The target was an ANTAR domain-containing protein from Kribbella steppae: MTVDDHGGSDRQPDDELDHPLVDSRETAALREQATEVLARYHQIELAEAAMLLFVLAEYRDCSVDALAVEVLRKAAARRATPDEPAS

The starting binder was an antibody Fv: VH: QVHLVQSGAEVKEPGSSVTVSCKASGGTFKKLFISWVRQAPGQGLEWMGGILLRDRPTTSAQRFQGRVTFTADESTTTVYMDLSSLRSDDTAVYYCARTRGGLSPYSEYSLLFPLESWGQGTLVTVSS VL: EIVMTQSPATLSLSSGERATLSCRASRSIGSGVAWYQQKPGQAPRLLIYDASKLATGFSARFAGSGSGTEFTLTISSLQSEDSAIYYCQQIISVSSLTFGQGTKVEIK

Backbone model:
């Protein structure tokens, strides 16, 4: 049931990343998974990766949930690329 | 231009706590990642941690974990640093500073975190 | 945690001379360094970011360079108003934005 803030007057919406609506439990799981991906990608602690996810979203003018989805989508694409193990 | 205005000087007893405020003005409510940096007399700069005003995630340097807390009031664009269990070597000028932000060329999903705008500083003196 | 090490501790030069300040990171940080100028009784001012980008309000006499682990701040013709302490900082790790210990620049 949680709906991201997609369209504040100061922000460009990303319709592909924000389709469909996601409840708060599913949103929290997406954030946790994206945090884990960032932590492994940068070889940093989970706490730093969690902070980075929020700050990145803020400075890239997108929602945290939209960024989390993008991170996960790119991680899935990397696993489909030869010789990259899933994390 | 974002301007950062800090609360006034404090004199504290050992074992007590202090709260330093940092009010941002002259800008938008966006891109307000605020760092806290302290400087003991005659010493260098020491990064303590920071807070993102929106959504309010925080980060702190390991040496201050358990003693420092960052909070924020989004409606007044003010962040707060609470430092507890004060001791004489906590005597310092405490600065807040806003991160400029910018994409990093080194890796996907990175930022650069230079401290572009600085508050005027708040002297906290812990008497012995 | 990324440790930033500055040298020299103090640089004492005559007006008009070229000052060179060094900063070394304990691991590669790409161009993720900033430099700050601090005069007595004042807050630090951002001088250089992203290793080589000059902040607004500073003369082109200031130049930053380097990448990886070794970085340099150069003042091409030292002026009396440049007497200050200069700090480098790694700016890529949001959980530990560590500073170097500073280099004091003095005019003889």
């Amino acid at each position: 049931m949680t709906v991201d803030d997609h369209g504040g007057s100061d922000r460009q919406p990303d319709d592909e990343l924000d389709h469909p609506l996601v409840d708060s439990r599913e949103t929290a799981a997406l954030r946790e998974q994206a945090t884990e991906v960032l932590a492994r990608y940068h070889q940093i602690e989970l706490a730093e990766a969690a902070m980075l996810l929020f700050v990145l979203a803020e400075y890239r003018d997108c929602s945290v949930d939209a960024l989390a989805v993008e991170v996960l989508r790119k991680a899935a694409a990397r696993r489909a690329t030869p010789d990259e193990p899933a994390s | 231009q974002v301007h950062l205005v800090q609360s006034g000087a404090e004199v504290k007893e050992p074992g007590s706590s202090v709260t330093v405020s940092c009010k941002a003005s002259g800008g938008t409510f966006k891109k307000l990642f605020i760092s806290w940096v302290r400087q003991a007399p005659g010493q260098g700069l020491e990064w303590m941690g920071g807070i993102l005003l929106r959504d309010r995630p925080t980060t702190s340097a390991q040496r201050f974990q358990g003693r420092v807390t960052f909070t924020a009031d989004e409606s007044t664009t003010t962040v707060y640093m609470d430092l507890s269990s004060l001791r004489s070597d906590d005597t310092a000028v405490y600065y807040c500073a806003r991160t400029r932000g910018g994409l990093s060329p080194y890796s996907e999903y990175s930022l650069l975190f230079p401290l572009e705008s600085w508050g005027q500083g708040t002297l906290v003196t812990v008497s012995s | 945690e990324i440790v930033m090490t500055q040298s020299p501790a103090t640089l004492s030069l005559s007006s008009g001379e070229r000052a060179t300040l060094s900063c070394r990171a304990s691991r590669s940080i790409g161009s993720g360094v900033a430099w700050y100028q601090q005069k007595p009784g004042q807050a630090p001012r951002l001088l250089i970011y992203d290793a080589s980008k000059l902040a607004t309000g500073f003369s082109a006499r200031f130049a930053g360079s380097g990448s990886g682990t070794e970085f340099t701040l150069t003042i091409s013709s030292l002026q009396s108003e440049d007497s200050a302490i200069y700090y480098c900082q790694q700016i890529i790790s949001v959980s530990s934005l560590t500073f170097g210990q500073g280099t004091k620049v003095e005019i003889k």

The heavy chain (HC) and light chain (LC) are each numbered sequentially, and residues without a chain label belong to the target. The site was mostly helical, with a nonpolar patch around Met51, Phe54 and Val55 and charged residues including Glu48, Glu58, Asp61 and Lys74. All structures and binding outcomes here were predicted by computation, and none was measured. Each mutant was made from the baseline, the best design up to that point.

With HC Arg54→His, binding was expected to decrease relative to the baseline. In CDR-H2, the arginine had rested against Glu58 and formed a salt bridge with it. Histidine, shorter and usually neutral, hardly reached that residue, which probably explained the loss.

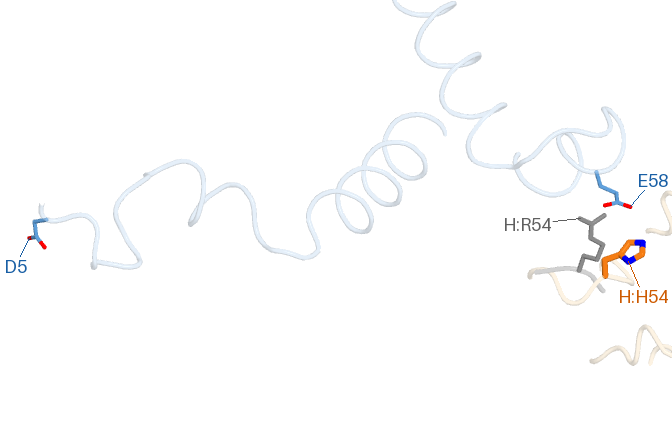
HC Arg54→His with target Asp5 and Glu58, showing the old side chain in gray, the new in orange and target residues in blue. Here and below, any dashes link polar atoms that lie close in one sampled model; a bond that most other predictions lack is treated as absent in the text.

For HC Thr59→Ser + LC Ser95→Asn, predicted affinity was compromised. The new CDR-H2 serine still touched Met51, but the CDR-L3 asparagine met Glu48 without its predecessor's hydrogen bond. HC Leu52 also lost contact with Phe54. The missing bond was a plausible cause, though neither substitution was tested alone.

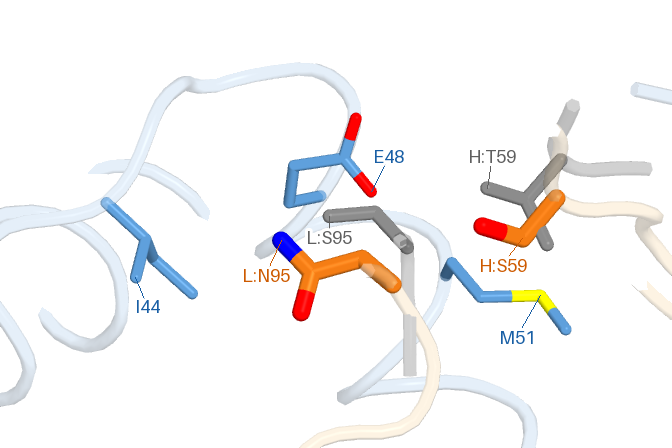
HC Thr59→Ser + LC Ser95→Asn with target Ile44, Glu48 and Met51.

HC Lys30→Arg was expected to raise affinity, and it entered the baseline. This CDR-H1 lysine had only grazed Glu58, whereas arginine formed salt bridges with both Glu58 and Asp61. The charge was unchanged, so the benefit likely came from the reach and breadth of the guanidinium group. Nearby, HC Phe33 replaced HC Leu52 against Val55.

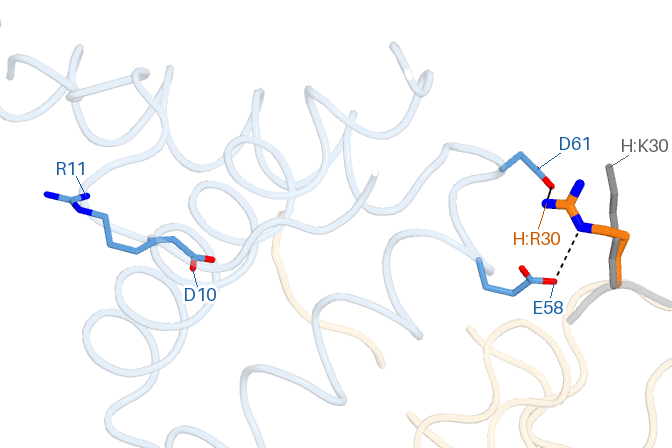
HC Lys30→Arg with target Asp10, Arg11, Glu58 and Asp61.

All told, the HC Ile51→Val mutant was predicted to bind more weakly. Trimming this CDR-H2 residue removed only a marginal touch on Met51, and HC Leu52 regained Val55. These contacts did not explain the decline.

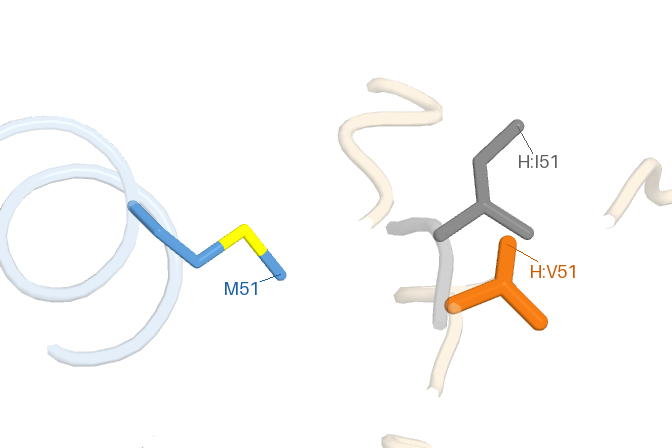
HC Ile51→Val with target Met51.

Once the binder acquired HC Thr58→Lys, the modelled complex was less stable. Both residues merely brushed Met51, so the interface offered no clear cause. Exchanging a β-branched residue for a long, charged one may have unsettled CDR-H2 itself.

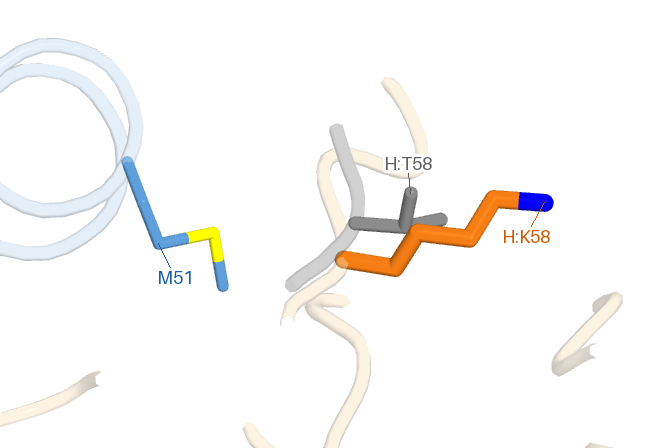
HC Thr58→Lys with target Met51.

The HC Gly102→Leu + HC Leu103→Pro mutant gained predicted affinity and became the baseline. Neither new CDR-H3 residue made a lasting target contact, and the old leucine had only skimmed Arg60. Elsewhere, HC Arg54 gained a hydrogen bond to the Cys62 backbone, HC Lys31 settled against Glu58 and HC Leu52 against Val55, while HC Phe33 let go of Tyr59. Removing glycine and adding proline both restrict a backbone, so the pair may have acted through loop shape, but their contributions could not be separated.

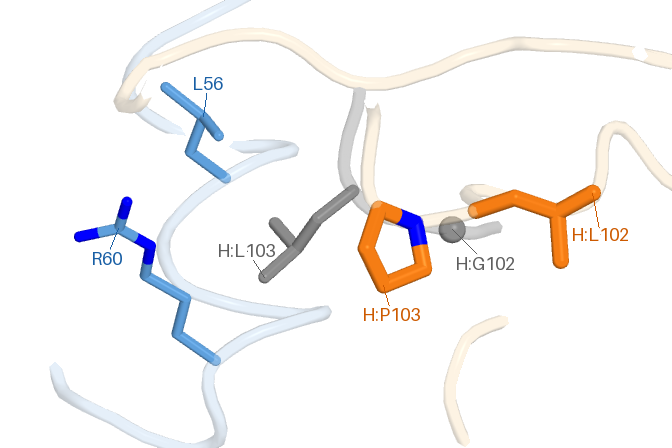
HC Gly102→Leu + HC Leu103→Pro with target Leu56 and Arg60.

With LC Ser95→Arg, binding was expected to fall far below the baseline. Arginine lay against Ala47 and Glu48 but lost serine's hydrogen bond to Glu48 and formed no salt bridge in return. LC Val94 also came away from Leu52. As with the earlier asparagine, a larger side chain seemed to fit poorly here, even with an opposite charge close by.

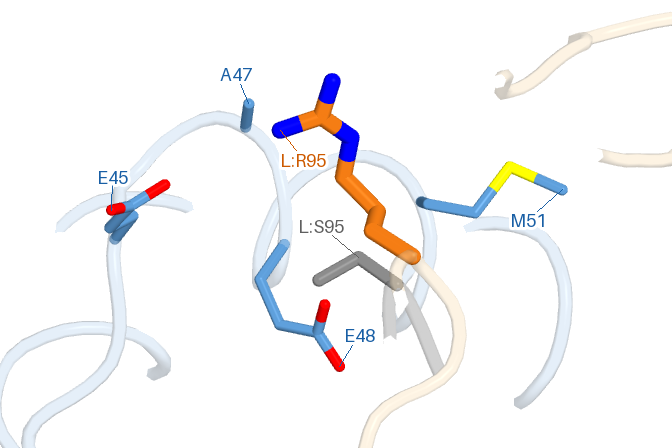
LC Ser95→Arg with target Glu45, Ala47, Glu48 and Met51.

For HC Tyr109→Arg, predicted affinity was reduced. This CDR-H3 tyrosine had nestled among Leu38, Arg60 and Val71 and made a backbone hydrogen bond with His42. Arginine touched only Ser87, at the target's end. The binder shifted, and HC Lys31 lost contacts with Glu58 and Tyr59. A flexible cation was presumably a poor replacement for a ring in that partly nonpolar, already positive setting.

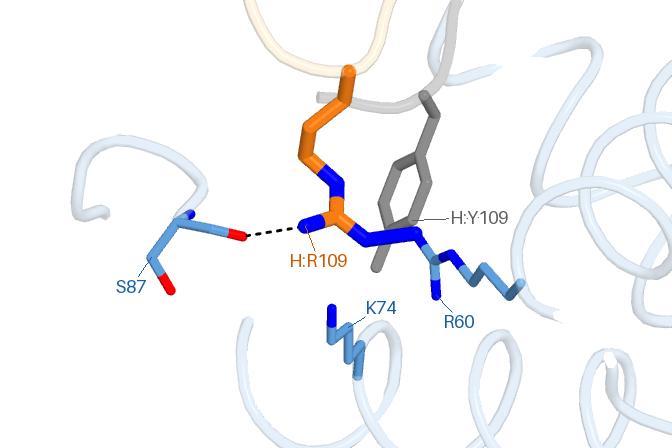
HC Tyr109→Arg with target Arg60, Lys74 and Ser87, the old binder overlaid on the new pose.

HC Pro57→Ala was expected to leave affinity about intact, and the baseline was kept. Alanine preserved this CDR-H2 position's contacts with Met51 and Phe54, suggesting that the proline ring was dispensable. HC Tyr109 gained Leu56, while Glu58 lost its backbone hydrogen bond with HC Lys31 and its salt bridge with HC Arg54. The value of HC Arg54 therefore probably went beyond that one bridge.

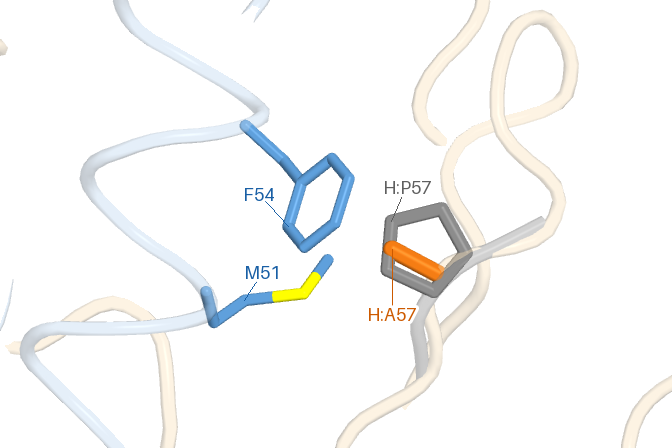
HC Pro57→Ala with target Met51 and Phe54.

Overall, the HC Gly101→Lys mutant was predicted to bind more strongly, and it was carried forward. Glycine had scarcely met Tyr59, whereas lysine reached from CDR-H3 to lie against Val55 and form a salt bridge with Glu58. Its hydrocarbon stem and charged tip suited this junction of nonpolar and acidic surface, apparently outweighing the contacts HC Lys31 lost with Glu58 and Tyr59.

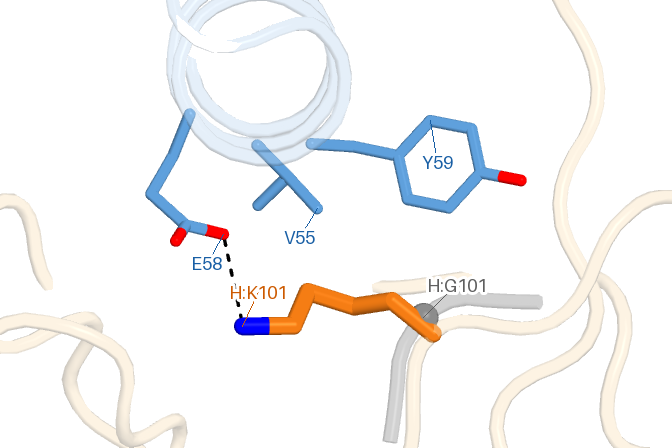
HC Gly101→Lys with target Val55, Glu58 and Tyr59.

Once the binder acquired HC Arg54→Leu + HC Leu111→Ile, the modelled complex was far less stable. The new leucine still touched Glu58 but could not supply arginine's hydrogen bond to the Cys62 backbone. In CDR-H3, isoleucine kept Leu56 and Tyr59 and added Val55. HC Pro103 gained Tyr59, and LC Val94 lost Leu52. The earlier histidine result made losing arginine the likelier cause, although isoleucine could have contributed.

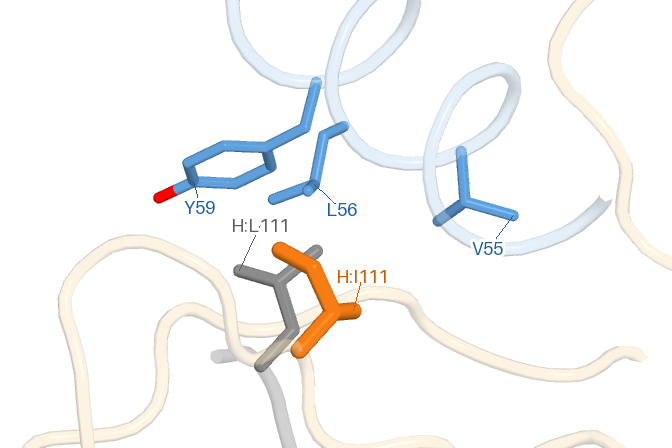
HC Leu111→Ile with target Val55, Leu56 and Tyr59.

The HC Pro103→Trp + HC Tyr109→His mutant lost predicted affinity. Proline had made only a glancing contact with Tyr59, but tyrosine had engaged Leu38, His42, Leu56 and Val71. Neither replacement held the target steadily, the binder moved, and HC Ser107 lost its hydrogen bond to Tyr41. This echoed the previous tyrosine substitution, though removing proline may also have mattered.

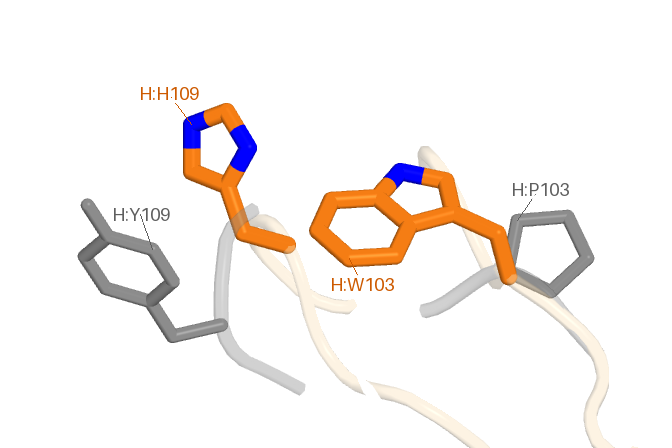
HC Pro103→Trp + HC Tyr109→His, the old binder overlaid on the new pose, with no target residue near enough to draw.

With HC Pro57→Met, binding was expected to stay about level with the baseline, which was retained. Methionine kept Met51 and Phe54 and also reached Ala50, while HC Phe33 lost Val55. Taken with alanine, this suggested a position tolerant of differently sized nonpolar residues.

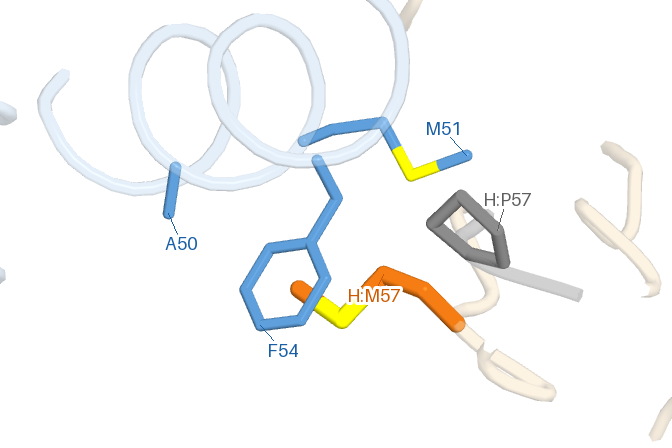
HC Pro57→Met with target Ala50, Met51 and Phe54.

For HC Lys101→Arg, predicted affinity was essentially unaltered, so lysine stayed. Arginine reproduced the Val55 contact and Glu58 salt bridge, and its extra contact with Tyr59 brought no evident benefit. Either long, positive side chain seemed to serve.

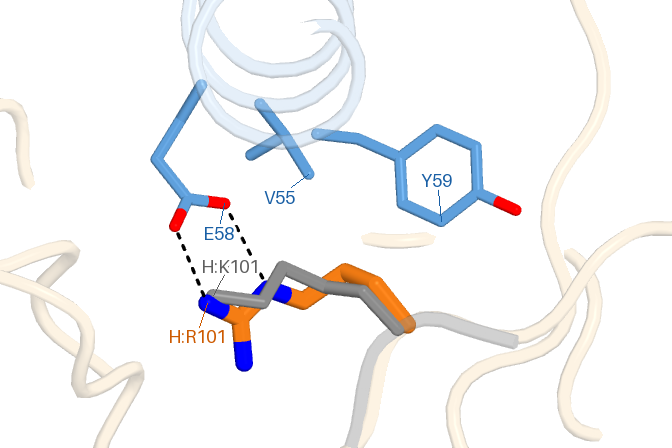
HC Lys101→Arg with target Val55, Glu58 and Tyr59.

HC Phe113→Thr was expected to leave affinity roughly unchanged and was not adopted. The CDR-H3 phenylalanine had leaned on Val55, whereas threonine had no persistent partner. The binder repositioned, and LC Val94 left Glu48 and picked up Val55, perhaps compensating for the missing ring.

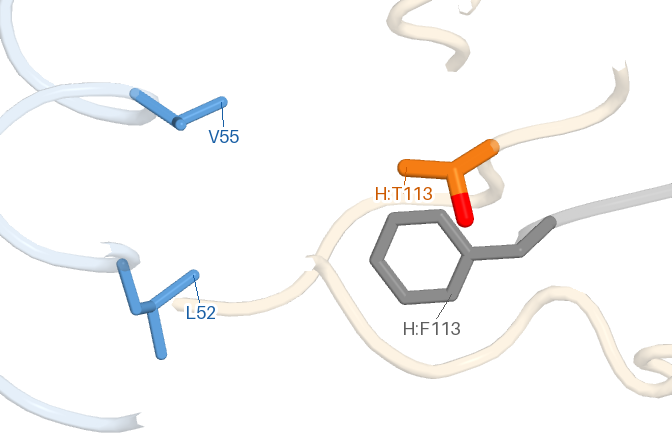
HC Phe113→Thr with target Leu52 and Val55, the old binder overlaid on the new pose.

The best design carried HC Lys30→Arg + HC Gly101→Lys + HC Gly102→Leu + HC Leu103→Pro. It had a confidently modelled interface and was predicted to bind far better than the starting Fv.

Its sequence was: VH: QVHLVQSGAEVKEPGSSVTVSCKASGGTFRKLFISWVRQAPGQGLEWMGGILLRDRPTTSAQRFQGRVTFTADESTTTVYMDLSSLRSDDTAVYYCARTRKLPSPYSEYSLLFPLESWGQGTLVTVSS VL: EIVMTQSPATLSLSSGERATLSCRASRSIGSGVAWYQQKPGQAPRLLIYDASKLATGFSARFAGSGSGTEFTLTISSLQSEDSAIYYCQQIISVSSLTFGQGTKVEIK

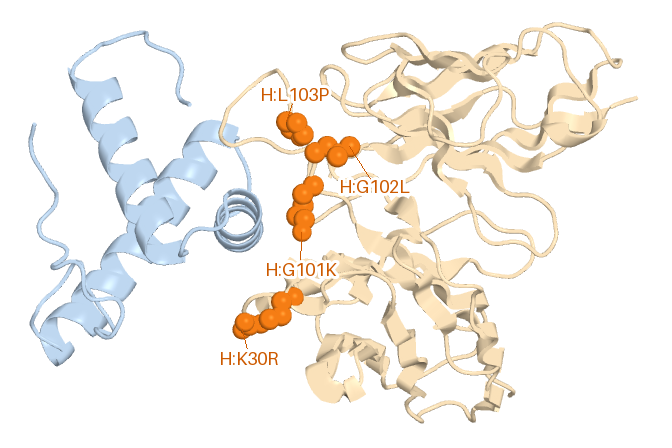
The whole final complex, with the target pale blue, the binder pale orange and side chains that differ from the start as orange spheres.

Against this target, the predictions favored long, positive side chains around Glu58: lysine or arginine at HC 101, and arginine at HC 54, which also bonded to the Cys62 backbone. Arginine was preferred at HC 30 too, although its salt bridges were not among the final contacts. Nonpolar residues, including HC Phe33, HC Leu52 and HC Leu111, covered the surface from Met51 to Tyr59, where HC 57 accepted proline, alanine or methionine and HC 113 tolerated threonine. The models also favored tyrosine at HC 109 against Leu38 and Val71, a small serine at LC 95 beside Glu48, and leucine and proline together at HC 102 and 103. They argued against neutral residues at HC 54, bulk at LC 95, replacing HC Tyr109, and assuming that residues with little target contact, such as HC Ile51 and HC Thr58, were free to change.